# Mutating a nanobody against the regulator Xre

The target is the HTH-type transcriptional regulator Xre from Paenibacillaceae.

Target sequence: MTMGDRLRELRLRKSLSQEDVAKQIGITRSAYSHYEINNRQPVYETLKKLAVLFQVSLDYIIGGEPSKPETPVTPEAIEIIRILNSMDQDKRKQSIDRMMAVIRQAD

Starting nanobody, numbered sequentially along the chain: EVQLAESGGGLVEPGGSLRLSCAASGRTFSNYDMGWGRQAPGKQRELVATIITSGKTYYVDSVKGRFTISRDNAKNTVYLQMNSLKPEDTAVYYCNARGSTIEEADDSSWGQGTQVTVSS

The two are predicted to dock like this:
């Protein structure tokens, strides 16, 4: 359907109010509501933030590929990936091994 | 601007049921996504259930299968049927209306709230 319909669906599936989404991506609730009704189009930077928040690809938000599942990715996970990708391969592997050991102990 | 009046709250034992109602006035009700949020003491308000203009419904995971939201556009009323109530459901419940048209997109209203207490 429309991009606004996808944004509304994604938000409601996460049980977020429009105020919650707007606060998390740094815009007003009014601005966000106009994206959901397709009265305004978000700029590219806002779309990236929405993709991160809703844990979907930009292509899904823009193109509406409803059968293309995405692995949920939090903002924290994206930052971790960015840091790991800046490391050389050996250091990245060591860091991942240590992180996995800590995570497995926590649960 | 839409005005909201909640009713139906009260004290109920665990496992009991309540039906909340929210009467809306001031604008065309059928153009609004309607919902219920709740706020327990010391916690942030959470969106619990939403019924959008098409009639599609959404629920937070903790109430799925127990709560049912519905709307009657002829009566400008939204309902929340709450079954199998738990002490964790104790909160002030707020009705919410959010405009879905260009003329109403800036409208966002929460009601005054109705207390629901689930206690033995």
């Amino acid at each position: 359907m429309t991009m606004g319909d996808r944004l509304r669906e994604l938000r409601l599936r996460k049980s977020l109010s429009q105020e919650d989404v707007a606060k998390q991506i740094g815009i007003t609730r009014s601005a966000y509501s106009h994206y959901e009704i397709n009265n305004r189009q978000p700029v590219y930077e806002t779309l990236k933030k929405l993709a991160v928040l809703f844990q979907v690809s930009l292509d899904y938000i823009i193109g509406g590929e409803p059968s293309k599942p995405e692995t949920p990715v939090t903002p924290e996970a994206i930052e971790i990936i960015r840091i790991l990708n800046s490391m050389d391969q050996d250091k990245r592997k060591q860091s991942i091994d240590r992180m996995m050991a800590v995570i497995r102990q926590a649960d | 601007e839409v005005q909201l009046a909640e009713s139906g709250g009260g004290l109920v034992e665990p496992g009991g049921s309540l039906r909340l109602s929210c009467a809306a006035s001031g604008r065309t009700f059928s153009n609004y996504d309607m919902g219920w949020g709740r706020q327990a003491p010391g916690k942030q308000r959470e969106l619990v259930a939403t019924i959008i203009t098409s009639g599609k419904t959404y629920y937070v995971d903790s109430v799925k299968g127990r709560f049912t939201i519905s709307r009657d556009n002829a009566k400008n009323t939204v309902y929340l049927q709450m079954n199998s109530l738990k002490p964790e459901d104790t909160a002030v419940y707020y009705c919410n209306a959010r405009g879905s048209t260009i003329e109403e997109a800036d409208d966002s209203s929460w009601g005054q709230g109705t207390q629901v207490t689930v206690s033995s």

All structures here are computed models, and every binding outcome is predicted from them rather than measured.

## Trial 1: D33N+T53M

D33N+T53M gives a large predicted loss against the starting nanobody, which remains the working design. In CDR1, Asp33 forms a salt bridge with target Arg8, which Thr53 in CDR2 only grazes. The variant has no reliable modeled pose. Neutralizing Asp33 is a plausible cause, but the two mutations are not tested separately.

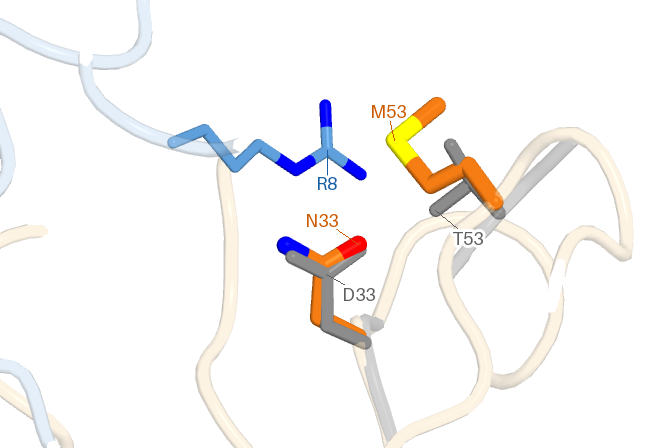
D33N+T53M overlaid on the earlier pose near target Arg8, with old side chains gray, new ones orange and target residues blue. Only one of the repeated predictions is pictured each time, with dashes for its possible hydrogen bonds; the text counts only contacts that most of the models share.

## Trial 2: D106H

D106H brings a large predicted loss. Asp106 in CDR3 hydrogen-bonds to target Ser30 and His34, and through its backbone to Arg29. The variant cannot be placed confidently, perhaps because a bulky, mostly neutral ring cannot reproduce the bonds of a short carboxylate.

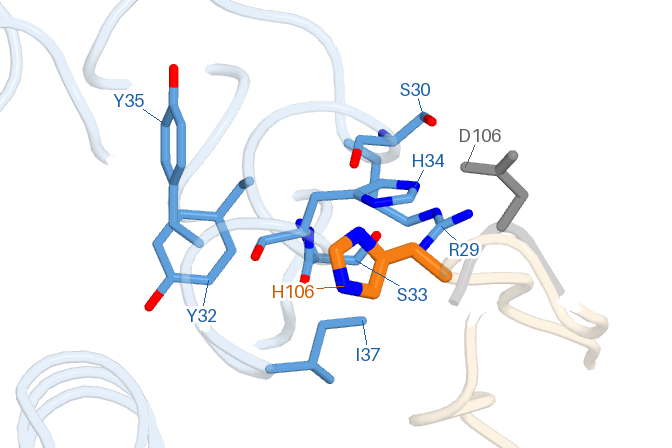
D106H overlaid on the earlier pose near target Arg29, Ser30 and His34.

## Trial 3: S108G

S108G yields a predicted gain and enters the working design. Ser108 in CDR3 hydrogen-bonds to target Glu19 and rests against Arg29, whereas glycine makes no lasting contact. Binder Arg98 now leans on target Arg29 and loses its hydrogen bond to Gln18. These contacts do not readily explain the gain; glycine may give the loop room to settle.

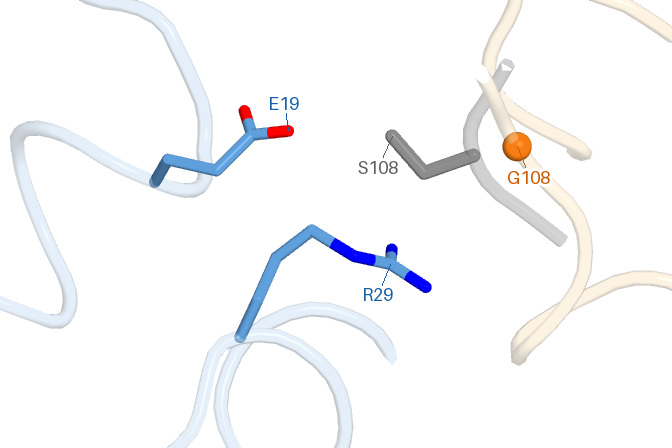
S108G beside target Glu19 and Arg29.

## Trial 4: I52G+D106R

For I52G+D106R, the predicted loss is large. Glycine removes the CDR2 side chain that lies against target Arg8. Arginine replaces the binder's hydrogen-bonding Asp106 with a long, positive side chain near target Arg29. Either could explain why no dependable pose emerges.

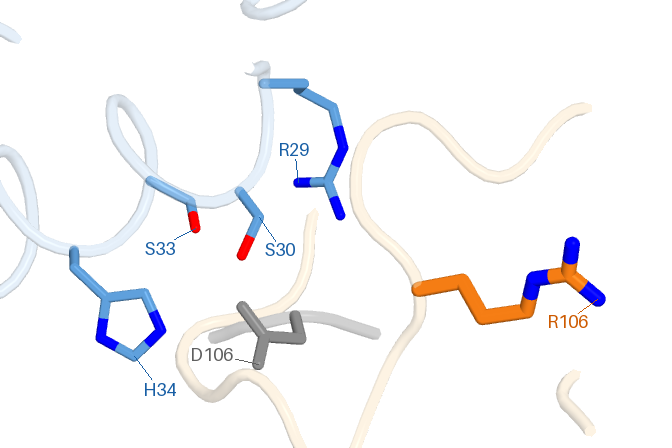
D106R overlaid on the earlier pose among target Arg29, Ser30, Ser33 and His34.

## Trial 5: I52E+R98N

I52E+R98N produces a large predicted loss. Binder Ile52 offers a nonpolar surface to target Arg8, while binder Arg98 touches target Gln18 and Arg29 and forms a salt bridge with Glu19. Glutamate puts charge on that nonpolar surface, and asparagine cannot form the bridge. With the variant's pose uncertain, neither can be singled out.

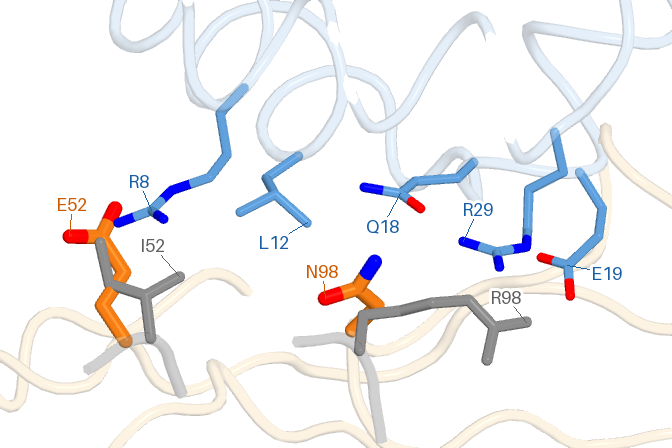
I52E+R98N overlaid on the earlier pose near target Arg8, Gln18, Glu19 and Arg29.

## Trial 6: D33H

A large predicted loss follows D33H. Histidine lacks the negative charge that pairs binder Asp33 with target Arg8, and the variant finds no convincing pose. This single mutation shows that position 33 matters in the models, probably through its charge, though ring size may contribute.

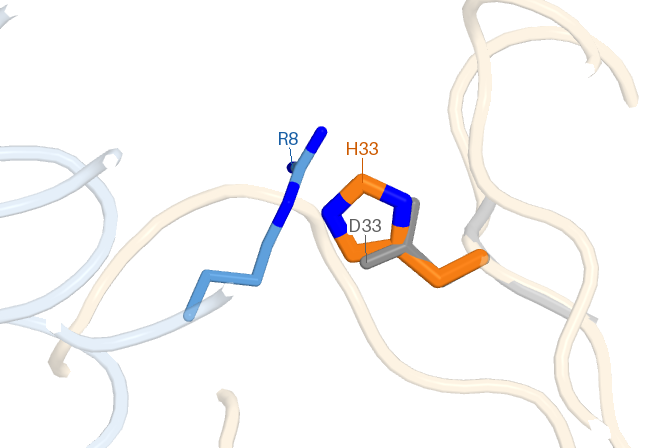
D33H overlaid on the earlier pose beside target Arg8.

## Trial 7: R98K+D106E

R98K+D106E results in a large predicted loss. Both mutations preserve charge: binder Lys98 keeps the salt bridge to target Glu19, and binder Glu106 keeps the hydrogen bonds to target Arg29, Ser30 and His34. What disappears is the packing of position 98 against Arg29 and of position 106 against His34. Shape therefore seems to matter even when the polar partners stay the same.

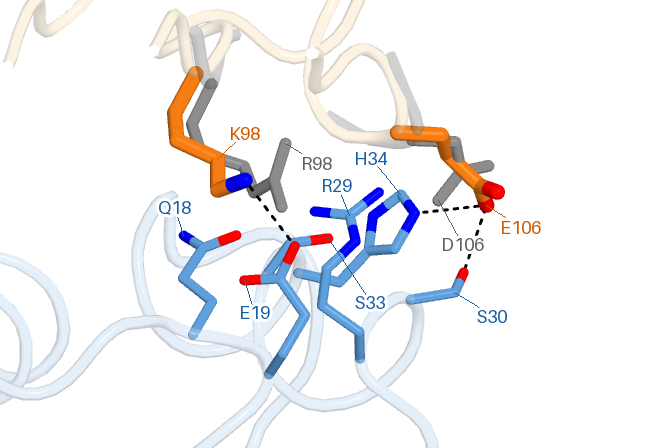
R98K+D106E with target Gln18, Glu19, Arg29, Ser30 and His34.

## Trial 8: D33Y+I102V

With D33Y+I102V comes a large predicted loss. Tyrosine cannot replace the salt bridge to target Arg8, and valine shortens the CDR3 side chain resting on target Ile37 and Asn39. No trustworthy pose results. The outcome fits the other Asp33 replacements, leaving valine's own effect unknown.

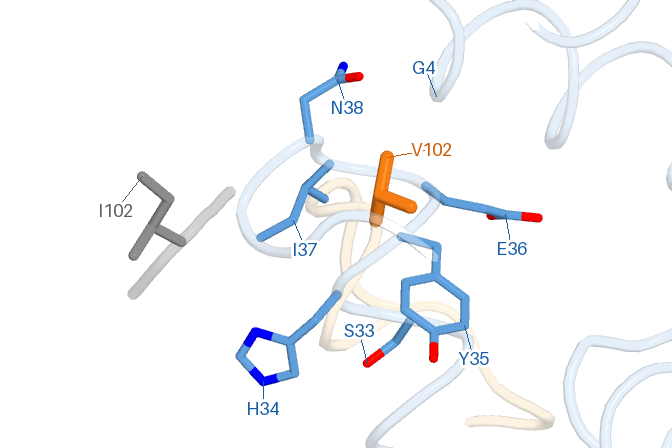
I102V overlaid on the earlier pose near target His34, Ile37 and Asn38.

## Trial 9: T101L

T101L causes a large predicted loss. Thr101 in CDR3 only brushes target Ile37, and the variant cannot be reliably positioned, so the contacts offer no explanation. Threonine may help shape the loop.

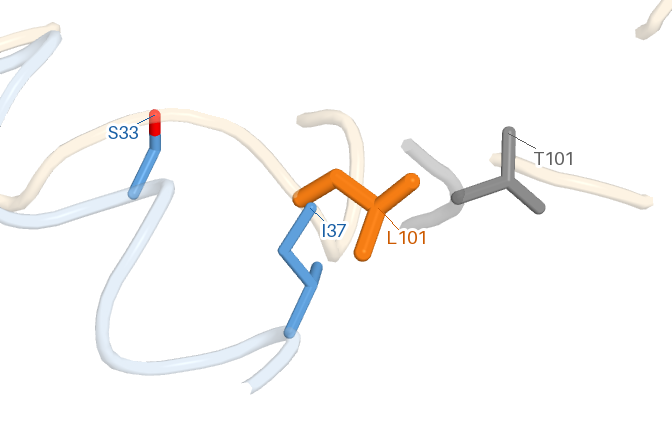
T101L overlaid on the earlier pose near target Ser33 and Ile37.

## Trial 10: R98E

R98E delivers a predicted gain and joins S108G in the working design. Binder Arg98 pairs with target Glu19 but sits close to the positive Arg29. Glu98 instead forms a salt bridge with target Arg11 and hydrogen-bonds to the backbone of Gln18, while still resting against that residue. Binder Tyr58 also gains a hydrogen bond to target Glu9, and the backbone of binder Ala105 gains one to target Arg29. Reversing the charge probably helps by relieving repulsion while finding a new partner.

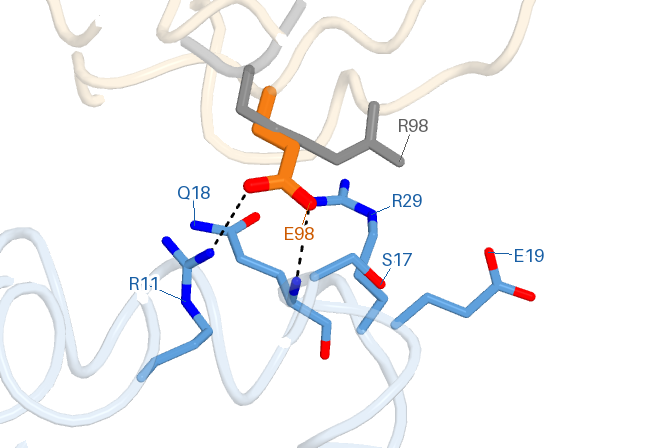
R98E among target Arg11, Ser17, Gln18, Glu19 and Arg29.

## Trial 11: S100Y+T101V

S100Y+T101V leads to a predicted loss. Binder Ser100 hardly reaches target Arg8 and Ile37, whereas Tyr100 lies against both and against Glu36, whose backbone it hydrogen-bonds. Binder Val101, like threonine, only skims Ile37. The added contacts do not explain the loss; either mutation might strain CDR3.

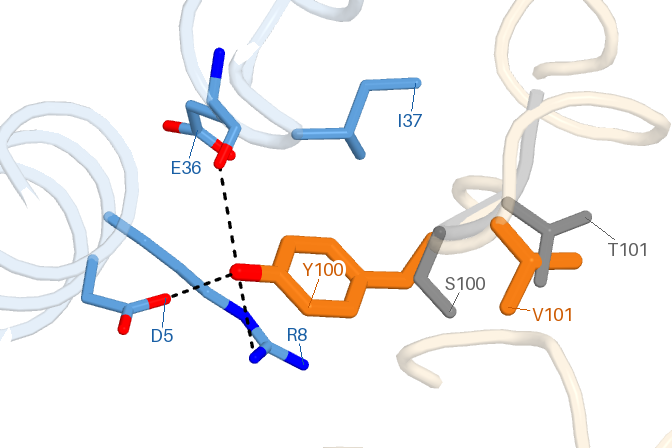
S100Y+T101V near target Arg8, Glu36 and Ile37.

## Trial 12: S100A+A105V

A predicted gain comes from S100A+A105V, and both mutations are carried forward. Binder position 100 stays at the fringe of the interface. Binder Val105 loses alanine's backbone hydrogen bond to target Arg29 but keeps the one to Ser33, and extends its packing from His34 to Ser33 and Ile37. The branched, nonpolar side chain plausibly fills this patch better, although Ala100 may also contribute.

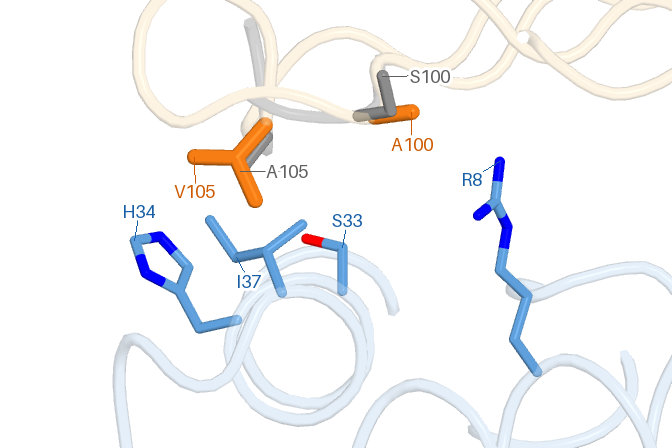
S100A+A105V with target Arg8, Ser33, His34 and Ile37.

## Trial 13: E98R+D107E

E98R+D107E incurs a large predicted loss. Binder Arg98 trades the salt bridge with target Arg11 for one with Glu19 and again sits near the like-charged Arg29. Binder position 107 loses its faint contact with Arg29, and binder Asp106 loses its backbone hydrogen bond to it. This agrees with trial 10, though D107E may add to the cost.

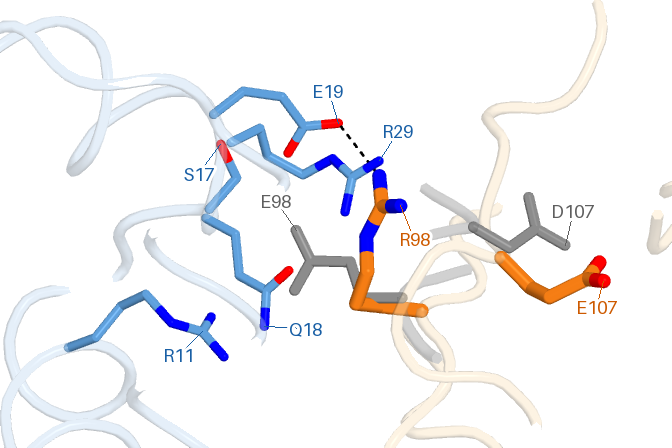
E98R+D107E near target Arg11, Gln18, Glu19 and Arg29.

## Trial 14: D107R

The outcome of D107R is a predicted loss. Both the old and new side chains only graze target Arg29, while elsewhere binder Thr53 loses a hydrogen bond to target Arg8. A positive charge near Arg29 may be unfavorable even without close contact.

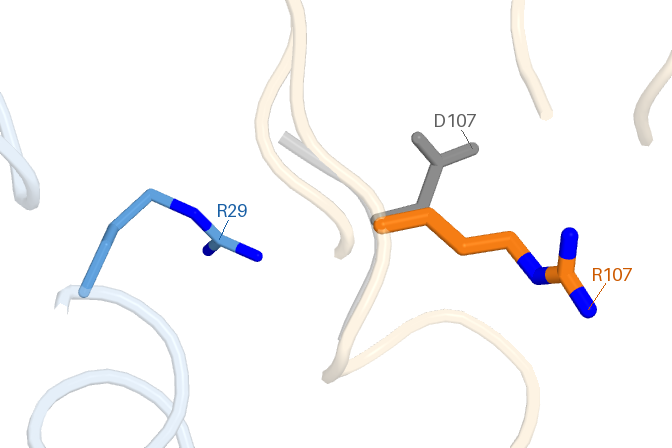
D107R beside target Arg29.

## Trial 15: Y58W

Y58W shows a large predicted loss. Tyr58 in CDR2 lies across target Glu9, Leu12 and Arg13 and hydrogen-bonds to Glu9. Tryptophan is also aromatic, but it is larger and lacks the hydroxyl, which may be why the variant has no well-defined pose.

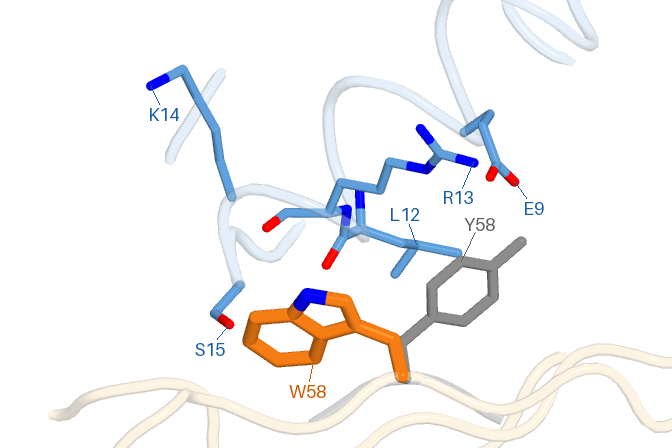
Y58W overlaid on the earlier pose near target Glu9, Leu12 and Arg13.

## Trial 16: Y58K+D107Y

The pair Y58K+D107Y gives a large predicted loss. Lysine removes the ring that covers target Leu12 and brings positive charge near Arg13, while tyrosine replaces an acid near target Arg29. The variant's placement is uncertain, and either mutation could be responsible.

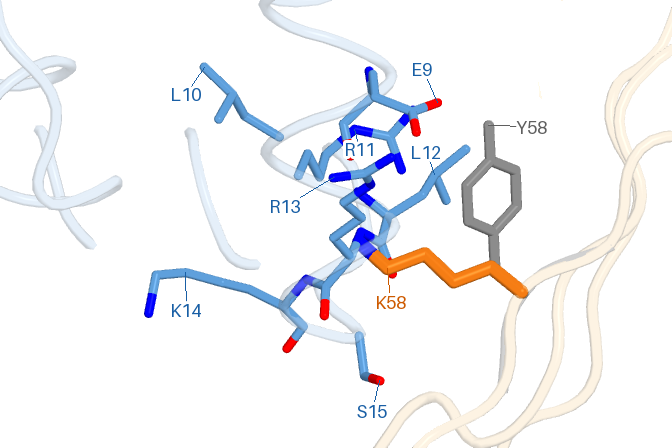
Y58K overlaid on the earlier pose near target Glu9, Leu12 and Arg13.

## Trial 17: G108E

G108E registers a predicted loss. Binder Glu108 presses against target Arg29, which glycine scarcely reaches, but it also approaches the negative Glu19. Framework Trp110 loses its hydrogen bond to that same target glutamate. Repulsion or crowding probably outweighs the added packing.

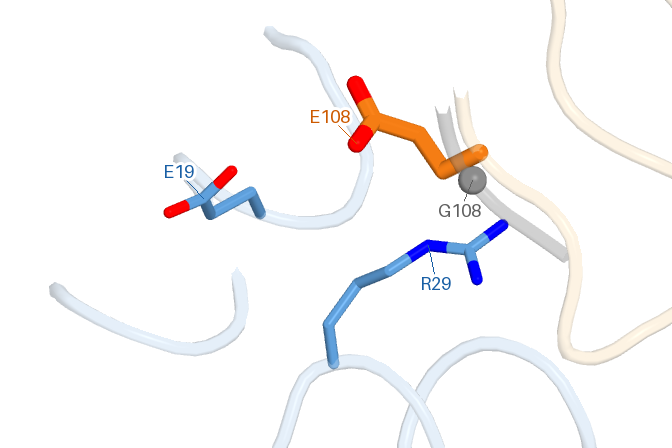
G108E with target Glu19 and Arg29.

## Trial 18: T101L

On the current working design, T101L again brings a large predicted loss. Leucine makes no stable target contact. Binder Ile102 loses its packing against target Ile37 and Asn39, and binder Val105 loses its backbone hydrogen bond to target Ser33, although binder Glu98 gains contact with target Ser17. This suggests that Thr101 helps hold its neighbors in place.

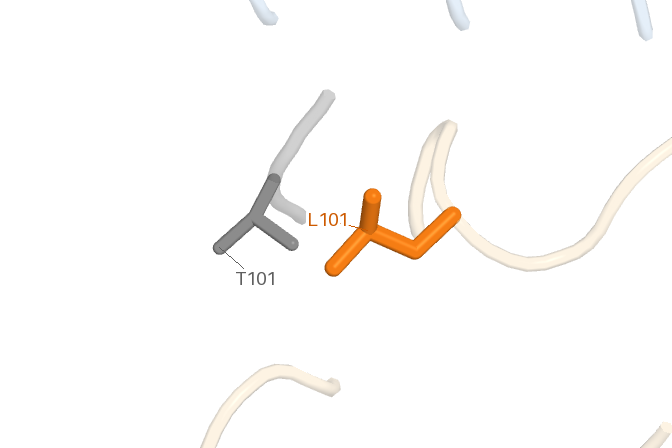
T101L, with the old binder overlaid on the new pose.

## The final design

The best design is R98E+S100A+A105V+S108G, which shows a large predicted gain over the start and has a confidently modeled interface.

Final sequence: EVQLAESGGGLVEPGGSLRLSCAASGRTFSNYDMGWGRQAPGKQRELVATIITSGKTYYVDSVKGRFTISRDNAKNTVYLQMNSLKPEDTAVYYCNAEGATIEEVDDGSWGQGTQVTVSS

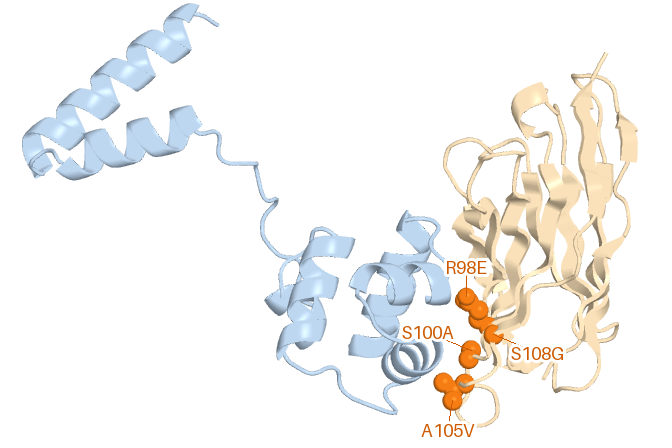
The final complex, with the target pale blue, the binder pale orange and side chains that differ from the start as orange spheres.

## What this target wants from a binder

The predictions favor acidic binder residues facing this arginine-rich site: Asp33 paired with target Arg8, Glu98 with target Arg11, and the short Asp106 hydrogen-bonded to target Arg29, Ser30 and His34.

They also favor closely fitted packing. Binder Tyr58 covers target Glu9, Leu12 and Arg13, while the nonpolar Ile102 and Val105 of CDR3 meet the patch around target Ile37. Valine's benefit is seen only together with Ala100. Binder Lys56 and Trp110 add polar contacts with target Glu9 and Glu19, respectively, though neither is varied.

Within CDR3, the models prefer glycine at 108 and threonine at 101, despite their minimal target contact. They disfavor replacing the binder's Asp33, Tyr58 or Asp106, putting leucine at 101, and placing positive charge near target Arg29 or an acid at 108 beside target Glu19.